The binder covers a largely helical, acidic surface of a bacterial DUF4240 domain-containing protein, where glutamates and aspartates lie among tyrosines and a glycine-rich loop. It is an 85-residue minibinder that meets this surface mainly through its second and third helices.

Target sequence: MPSPLMDKAQFWQLIEASKNKKSDCQKQAAKLEKLLDKLSADEILGFENIFTSLLSESYRWDLWAVAYIVNGGCSDDGFEYFRYWLIAQGQTYFEAAIQNPERAADAARFEEAECEEIRYATCEPYQSKTGTPIDEVSDGLNYPAEPMGQPWNEEDLEALFPRLWKKFE

Starting binder: SVRARYLAAIARMQRRLEQAQSDTRRGRFADRELRKLIRRFRQLVQGPRADTLSGQLFQRRLFQHIQRASQRFQFHQALYRARRQ

Folding the sequences together gives this model.
């Protein structure tokens, strides 16, 4: 497999530069798109592939439980958007959540820990530079059919995350 | 057009939501999820990026999400009706 076209430090610098004071997903996605438009097609593809790898790394039952609690329920699609939001919070936040899933809730407000729009920030810049949709050339999500870790039932969440459950009840 | 077809399907879903009833947590979540997603879709198609490549991809992906949420909503409505037999 070819080496990454962008390193993780560059990736996280772009995420950090895209953030705004109000944590507005739509504004962050628009800013990120502008930042990516300054880059080469190869660098944009590198950014896309790193984003995908982080989505795979965070595809875990324990993070899904936290997403379920903070968002008042969480479908497969909702969990994907939660992980977009988690990446959007930046490197320190993301890595803290990987080490301890309860930390994913630190900045979460009820039903607001989702950010679908940021996933599409690469699309217009890449297409305009190459004439090709980025999803035709990116690595894509290549993760297992099931999340890593131990599955849970809704009935178990209060016992698994009692303080988080109480906070978001 | 594709967008017109999405909006027609969404209008049918909204009529079902007007008649929704639930007595369980999962049923109430399915109702809230579908309403939230439909609201996001309407905002997206009314926004300045609706006709961009990114906006069109987002509309497609969001509509697929809405379809799955609608299936879960309808499942819970059927369960509610069955329990009232």
């Amino acid at each position: 497999m070819p080496s990454p076209l962008m390193d993780k430090a560059q990736f996280w610098q772009l995420i950090e530069a895209s953030k705004n004071k109000k944590s507005d997903c739509q504004k962050q996605a628009a800013k990120l798109e502008k930042l990516l438009d300054k880059l080469s097609a190869d660098e944009i593809l590198g950014f896309e592939n790193i984003f995908t790898s982080l989505l795979s790394e965070s595809y875990r039952w324990d993070l899904w439980a936290v997403a379920y609690i903070v968002n008042g329920g969480c479908s497969d699609d909702g969990f994907e958007y939660f992980r977009y939001w988690l990446i959007a919070q930046g490197q320190t936040y993301f890595e803290a959540a990987i080490q301890n899933p309860e930390r994913a809730a630190d900045a979460a407000r009820f039903e607001e820990a989702e950010c679908e729009e940021i996933r599409y920030a690469t699309c217009e810049p890449y297409q305009s530079k190459t004439g090709t949709p980025i999803d035709e050339v990116s690595d894509g999500l290549n993760y297992p059919a099931e999340p890593m870790g131990q599955p849970w039932n809704e009935e178990d969440l209060e016992a698994l995350f009692p303080r988080l459950w109480k906070k978001f009840e | 057009s594709v967008r017109a077809r999405y909006l027609a399907a969404i209008a049918r879903m909204q009529r079902r939501l007007e008649q929704a009833q639930s007595d369980t947590r999962r049923g109430r979540f399915a109702d809230r999820e579908l309403r939230k997603l439909i609201r996001r879709f309407r905002q997206l198609v009314q926004g300045p990026r609706a006709d961009t490549l990114s906006g069109q991809l987002f509309q497609r992906r969001l509509f697929q999400h809405i379809q799955r949420a609608s299936q879960r909503f309808q499942f819970h409505q059927a369960l509610y009706r069955a329990r009232r037999q």

Every structure and effect described here is computed by a predictive model, not measured. Each variant is made from, and compared with, the best design so far, called the template. Mutations are always in the binder.

The first variant combines Glu33Asp and Leu62Gln. The binder's Glu33, on helix 2, hydrogen-bonds to the target's Ser75, while Leu62, on helix 3, only grazes the target's Glu116. Is the pair predicted to weaken or strengthen the binder's grip? Weaken it, greatly. The model finds no reliable placement for the binder. The shorter aspartate may fall short of Ser75, but either mutation could be responsible.

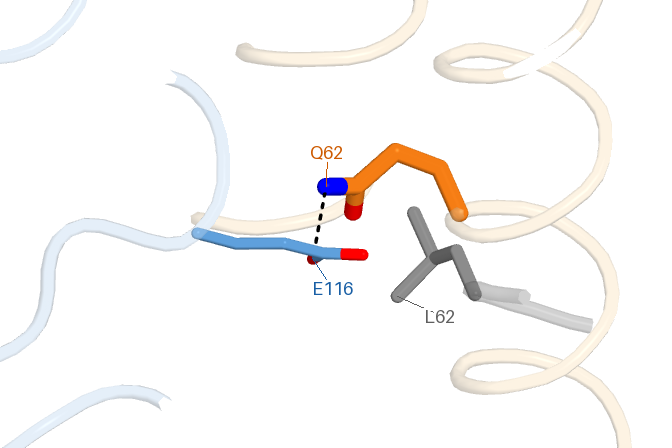
Leu62Gln beside the target's Glu116, with the old side chain in gray, the new one in orange and the target in blue. Only one of the repeated predictions is pictured each time, with dashes for its possible hydrogen bonds; the text follows the consensus of the predictions, so the two can differ.

Leu57Lys and Arg61Asp both lie on helix 3, where Leu57 rests against the target's Cys123 and Arg61 against its Tyr120. For predicted binding, is this variant an upgrade or a downgrade? An upgrade, and it becomes the template. Lys57 lies along Tyr120 and forms a salt bridge with the target's Asp135, while Asp61 touches Tyr120 and hydrogen-bonds to it. The binder's Arg40 also gains a salt bridge to the target's Glu116. Lysine plausibly suits the site because its carbon chain can cover a ring while its tip reaches an acid, though the credit belongs to the pair.

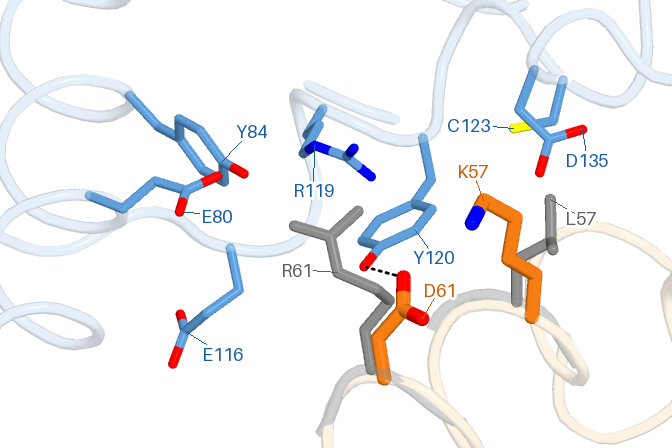
Leu57Lys and Arg61Asp among target residues including Tyr120, Cys123 and Asp135.

The binder's Arg32 hydrogen-bonds to the backbone of the target's Gly72 and pairs with its Glu111, whereas Arg72 of the binder just brushes the target's Ser75 and Asp77. Up, down or flat: how do Arg32Leu and Arg72Leu together affect predicted binding? Down, steeply, with no dependable model of the complex. Leucine can supply neither of Arg32's polar bonds, which is the likelier cause, although the variant also removes a second positive charge near an acidic surface.

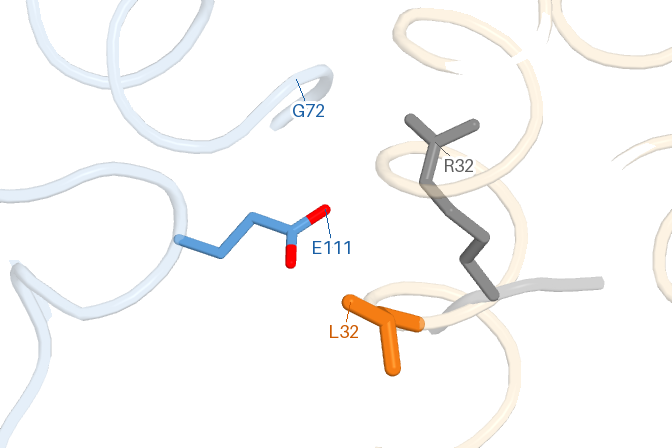
Arg32Leu with the target's Gly72 and Glu111.

His65Ala trims a helix 3 residue that sits against the target's Asp77 and Tyr81 and hydrogen-bonds to the tyrosine. Does this variant show enhanced predicted affinity over the template? Yes, and the mutation is carried forward. Ala65 keeps only the contact with Asp77. An improvement despite a lost hydrogen bond suggests that space is tight here, and that a small side chain lets the helix settle more comfortably.

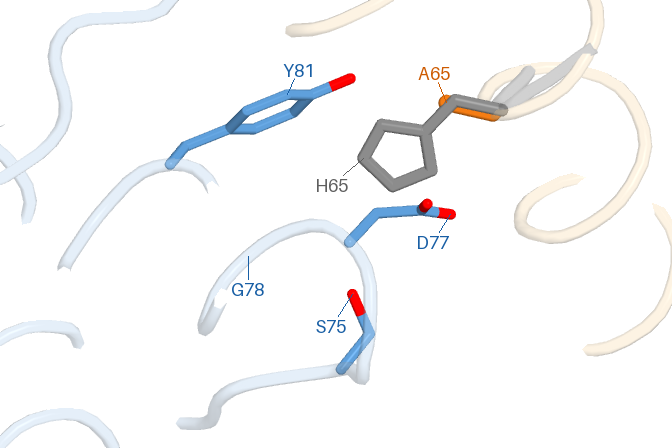
His65Ala near the target's Ser75, Asp77, Gly78 and Tyr81.

Glu33Gln alters the binder's hydrogen-bond partner for Ser75, and Phe58Leu replaces a helix 3 ring lying against the target's Glu116, Glu117 and Tyr120. Should we expect the two to weaken or strengthen the grip? Weaken it, so the template stays. Gln33 hardly reaches Ser75, while Leu58 keeps the same neighbors as the phenylalanine. The binder's Leu62 picks up the target's Tyr81, but its Ser54 loses a backbone hydrogen bond to the target's Glu124. The lost hydrogen bonds may explain the decline.

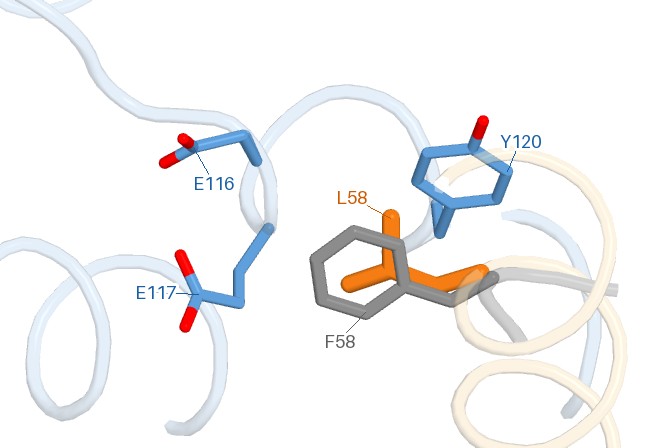
Phe58Leu against the target's Glu116, Glu117 and Tyr120.

On helix 2, the binder's Arg25 forms a salt bridge with the target's Glu154. Is Arg25Tyr an upgrade or a downgrade for computed binding? A large downgrade. Tyr25 touches the target's Tyr68 and Glu154 and hydrogen-bonds to the backbone of its Gly72. These new contacts apparently cannot make up for the lost positive charge, a reminder that touching more of the target need not help.

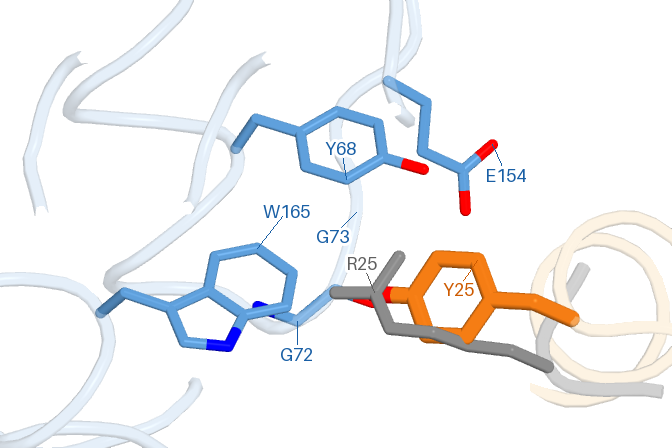
Arg25Tyr among the target's Tyr68, Gly72, Gly73, Glu154 and Trp165.

Ala65Leu enlarges the binder residue that now rests on the target's Asp77. Does predicted binding go up, go down or stay flat? Down, sharply, and the model cannot place the binder with any certainty. This fits the idea of a cramped site. Histidine may have offset some of its bulk with a hydrogen bond, whereas leucine brings a branched, nonpolar group up against an acid.

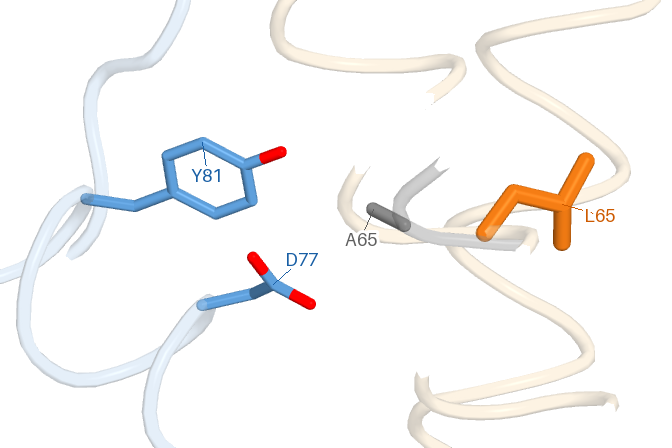
Ala65Leu laid onto the template's pose, beside the target's Asp77 and Tyr81.

Glu33Gln now comes alone, putting an amide in place of the binder carboxylate that bonds to Ser75. Is predicted affinity enhanced over the template? No, it is greatly diminished. Gln33 makes no lasting contact with the target. Since the two side chains are nearly the same size, the charged group probably matters, perhaps as a stronger acceptor for the serine hydroxyl. This mutation is enough to account for the earlier decline alongside Phe58Leu, so Leu58 need not have been harmful.

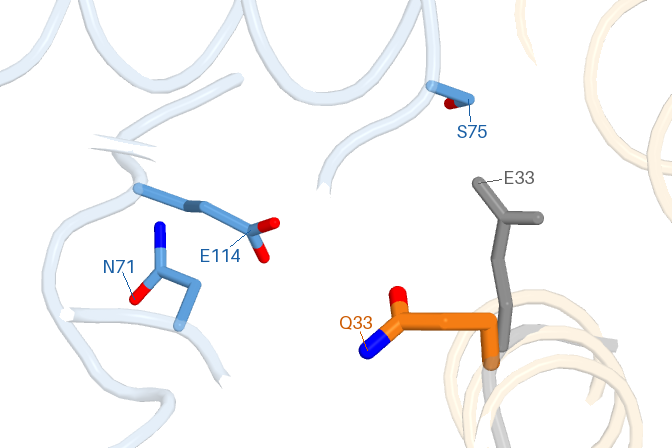
Glu33Gln near the target's Asn71, Ser75 and Glu114.

Glu33Pro changes the same partner of Ser75, and it comes with Ser54Glu on helix 3. Ser54 nestles against the target's Tyr120 and makes a backbone hydrogen bond with its Glu124. Does the model expect a weaker or a stronger grip? Much weaker, with no trustworthy binding arrangement. Proline removes the carboxylate and tends to disrupt helices, while Glu54 would bring bulk and negative charge close to Glu124. The variant cannot separate these possible causes.

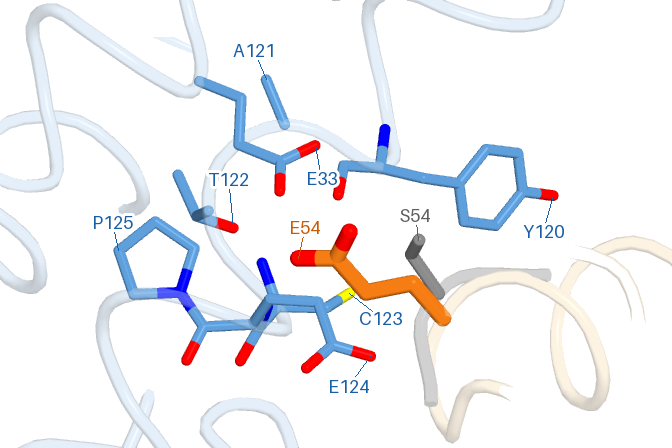
Ser54Glu laid onto the template's pose, near target residues including Tyr120, Cys123 and Glu124.

In this template, Arg40 on the binder's helix 2 forms a salt bridge with the target's Glu116. For predicted binding, is Arg40His an upgrade or a downgrade? A downgrade. His40 still hydrogen-bonds to Glu116, and the binder's Ser54 gains a contact with the target's Cys123. Histidine is shorter and mostly neutral, so it probably makes a poorer partner for an acid.

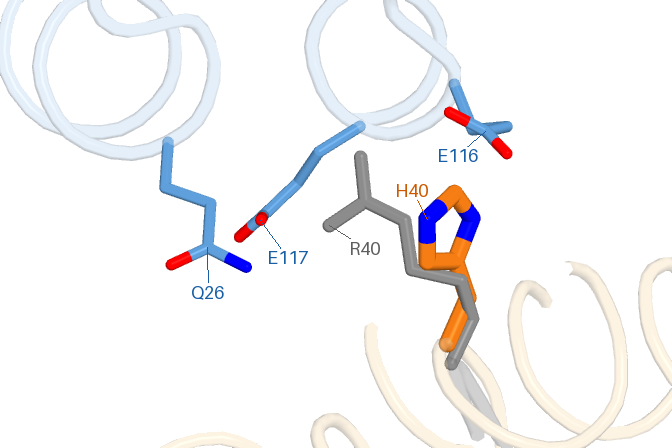
Arg40His with the target's Gln26, Glu116 and Glu117.

Leu37Tyr and Arg40Met change neighboring turns of helix 2, where Leu37 skims the target's Tyr81 and Arg40 pairs with its Glu116. Up, down or flat: what happens to modelled binding? Down, by a wide margin. Tyr37 lies against the target's Asp77 and Tyr81, and Met40 touches Glu116 without a salt bridge. The binder's Ser54 also loses its backbone bond to Glu124. The missing charge, the added bulk or both may be at fault.

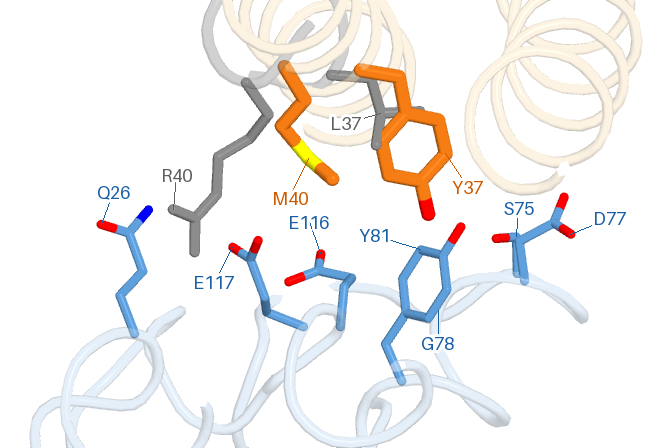
Leu37Tyr and Arg40Met facing target residues including Asp77, Tyr81 and Glu116.

Arg40Asn again replaces the binder's partner for Glu116, this time with Arg72Tyr at a helix 3 position that lightly touches the target's Ser75 and Asp77. Does the pair enhance predicted affinity? No, it diminishes it severely, and no convincing complex emerges. Asparagine lacks arginine's reach and charge, which seems a likely cause, but Tyr72 may contribute too.

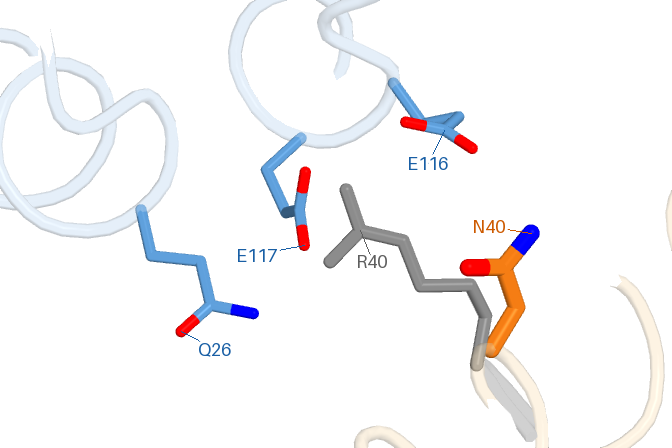
Arg40Asn laid onto the template's pose, near the target's Gln26, Glu116 and Glu117.

Phe58Arg replaces the binder ring that lies against the target's Glu116, Glu117 and Tyr120. Is it predicted to weaken or strengthen the grip? Strengthen it, and this variant becomes the template. Arg58 keeps those contacts and adds salt bridges to both glutamates. The binder's Arg40 gives up Glu116 and pairs with the target's Glu114, while Ser54 gains contact with the target's Glu124 and Leu62 with Glu116. Arginine seems to preserve the packing of phenylalanine while also complementing the surrounding charge.

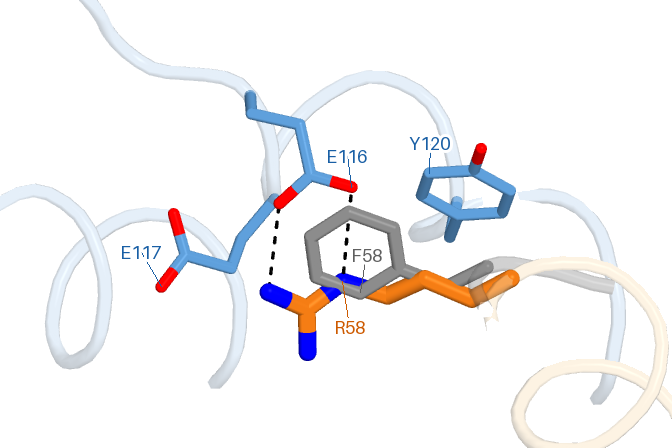
Phe58Arg with the target's Glu116, Glu117 and Tyr120.

The binder's Glu33 still hydrogen-bonds to the target's Ser75. Is Glu33Leu an upgrade or a downgrade in the prediction? A major downgrade. Leu33 makes only glancing contact with the serine and cannot accept a hydrogen bond from it. Together with the glutamine result, this suggests that filling the space is no substitute for the carboxylate.

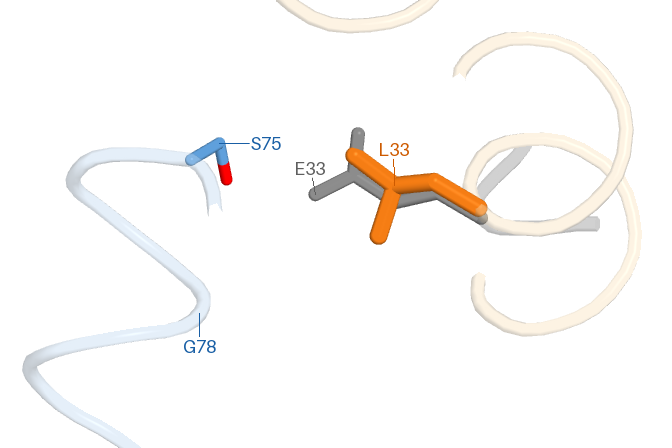
Glu33Leu beside the target's Ser75 and Gly78.

Arg40Tyr puts a ring where the binder now has a salt bridge to the target's Glu114. Is computed binding up, down or flat? Far down, and the binder's position becomes uncertain. Tyrosine can donate a hydrogen bond, but it is rigid and uncharged. A flexible positive side chain still appears to be needed here, even with Arg58 attending to Glu116.

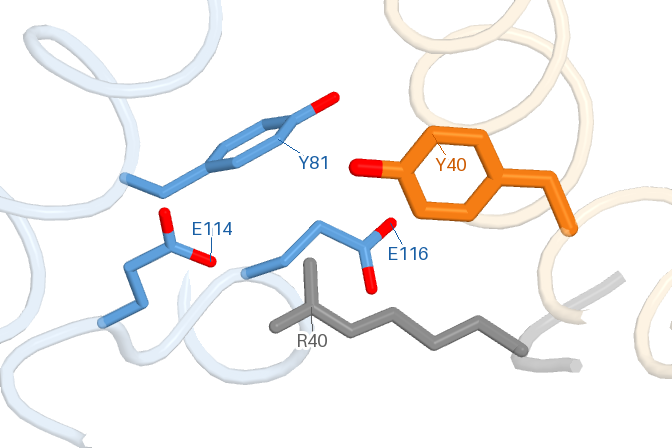
Arg40Tyr laid onto the template's pose, near the target's Tyr81, Glu114 and Glu116.

Arg40Glu reverses the charge of that same binder residue facing Glu114. Does this variant show enhanced predicted affinity? No, it is much diminished, and the model settles on no credible arrangement. A glutamate here would probably be repelled by the target's Glu114 and Glu116, in addition to losing the salt bridge.

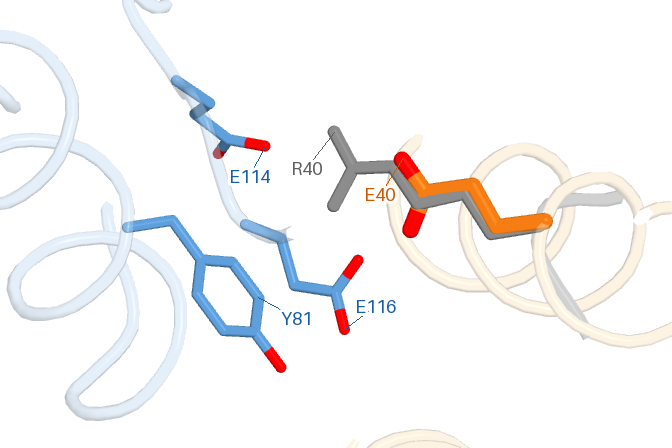
Arg40Glu laid onto the template's pose, with the target's Tyr81, Glu114 and Glu116.

Asp61Gly removes the binder side chain that touches and hydrogen-bonds to the target's Tyr120. Would you expect a weaker or a stronger grip? Neither: the predicted grip is essentially unchanged, and the template keeps Asp61. Gly61 has no persistent target contact. Elsewhere, the binder's Arg49 gains a salt bridge to the target's Glu124 and Leu53 meets its Cys123, while Ser54 stops resting against Glu124. Asp61's contacts thus look dispensable or easily compensated, hinting that the earlier gain came from adding Lys57 or removing Arg61.

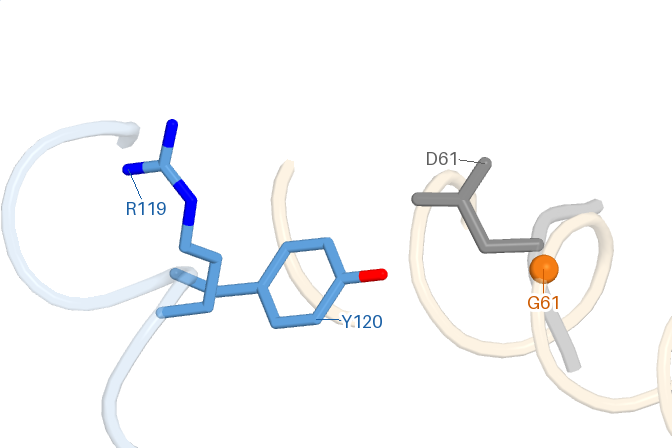
Asp61Gly beside the target's Arg119 and Tyr120.

The best design overall carries Leu57Lys, Phe58Arg, Arg61Asp and His65Ala, all on helix 3. It is predicted to bind far better than the starting design, and its interface is modelled with confidence.

Final binder: SVRARYLAAIARMQRRLEQAQSDTRRGRFADRELRKLIRRFRQLVQGPRADTLSGQKRQRDLFQAIQRASQRFQFHQALYRARRQ

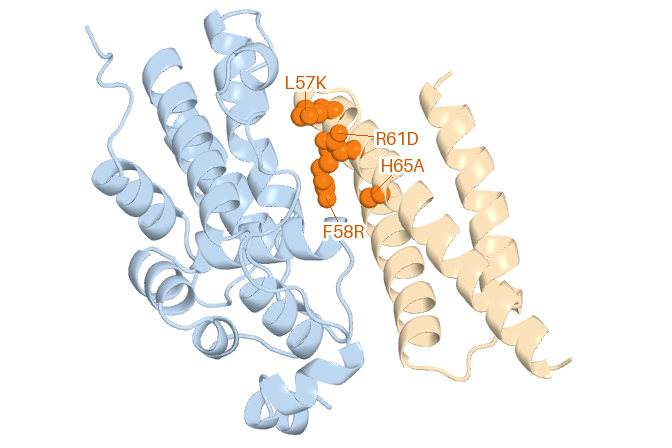
The whole final complex, with the target in pale blue, the binder in pale orange and the side chains that differ from the start as orange spheres.

Against this target, the predictions favor long, positively charged side chains aimed at its acids. These include the binder's Arg40 near Glu114 and Arg58 across Glu116, Glu117 and Tyr120. Lys57, reaching Asp135, and Arg32, reaching Glu111 and the Gly72 backbone, fit the pattern, although each was changed only as part of a pair. Arginine is also preferred to tyrosine at binder position 25, though it ends up against the target's Trp165. The binder's Arg26, Arg49, Lys36 and Arg68 form further salt bridges that no variant tests.

Other positions have different needs. The predictions favor glutamate at binder position 33 for the target's Ser75, and a small residue such as alanine at 65, over Asp77. Position 61 accepts either aspartate or glycine, and the binder's Leu53 and Ser54 hold the region around Glu124 through backbone hydrogen bonds and close packing. The changes they disfavor are neutralizing or reversing the charge at 40, giving up the glutamate at 33, adding bulk at 65, and trading a salt bridge for mere aromatic or nonpolar contact.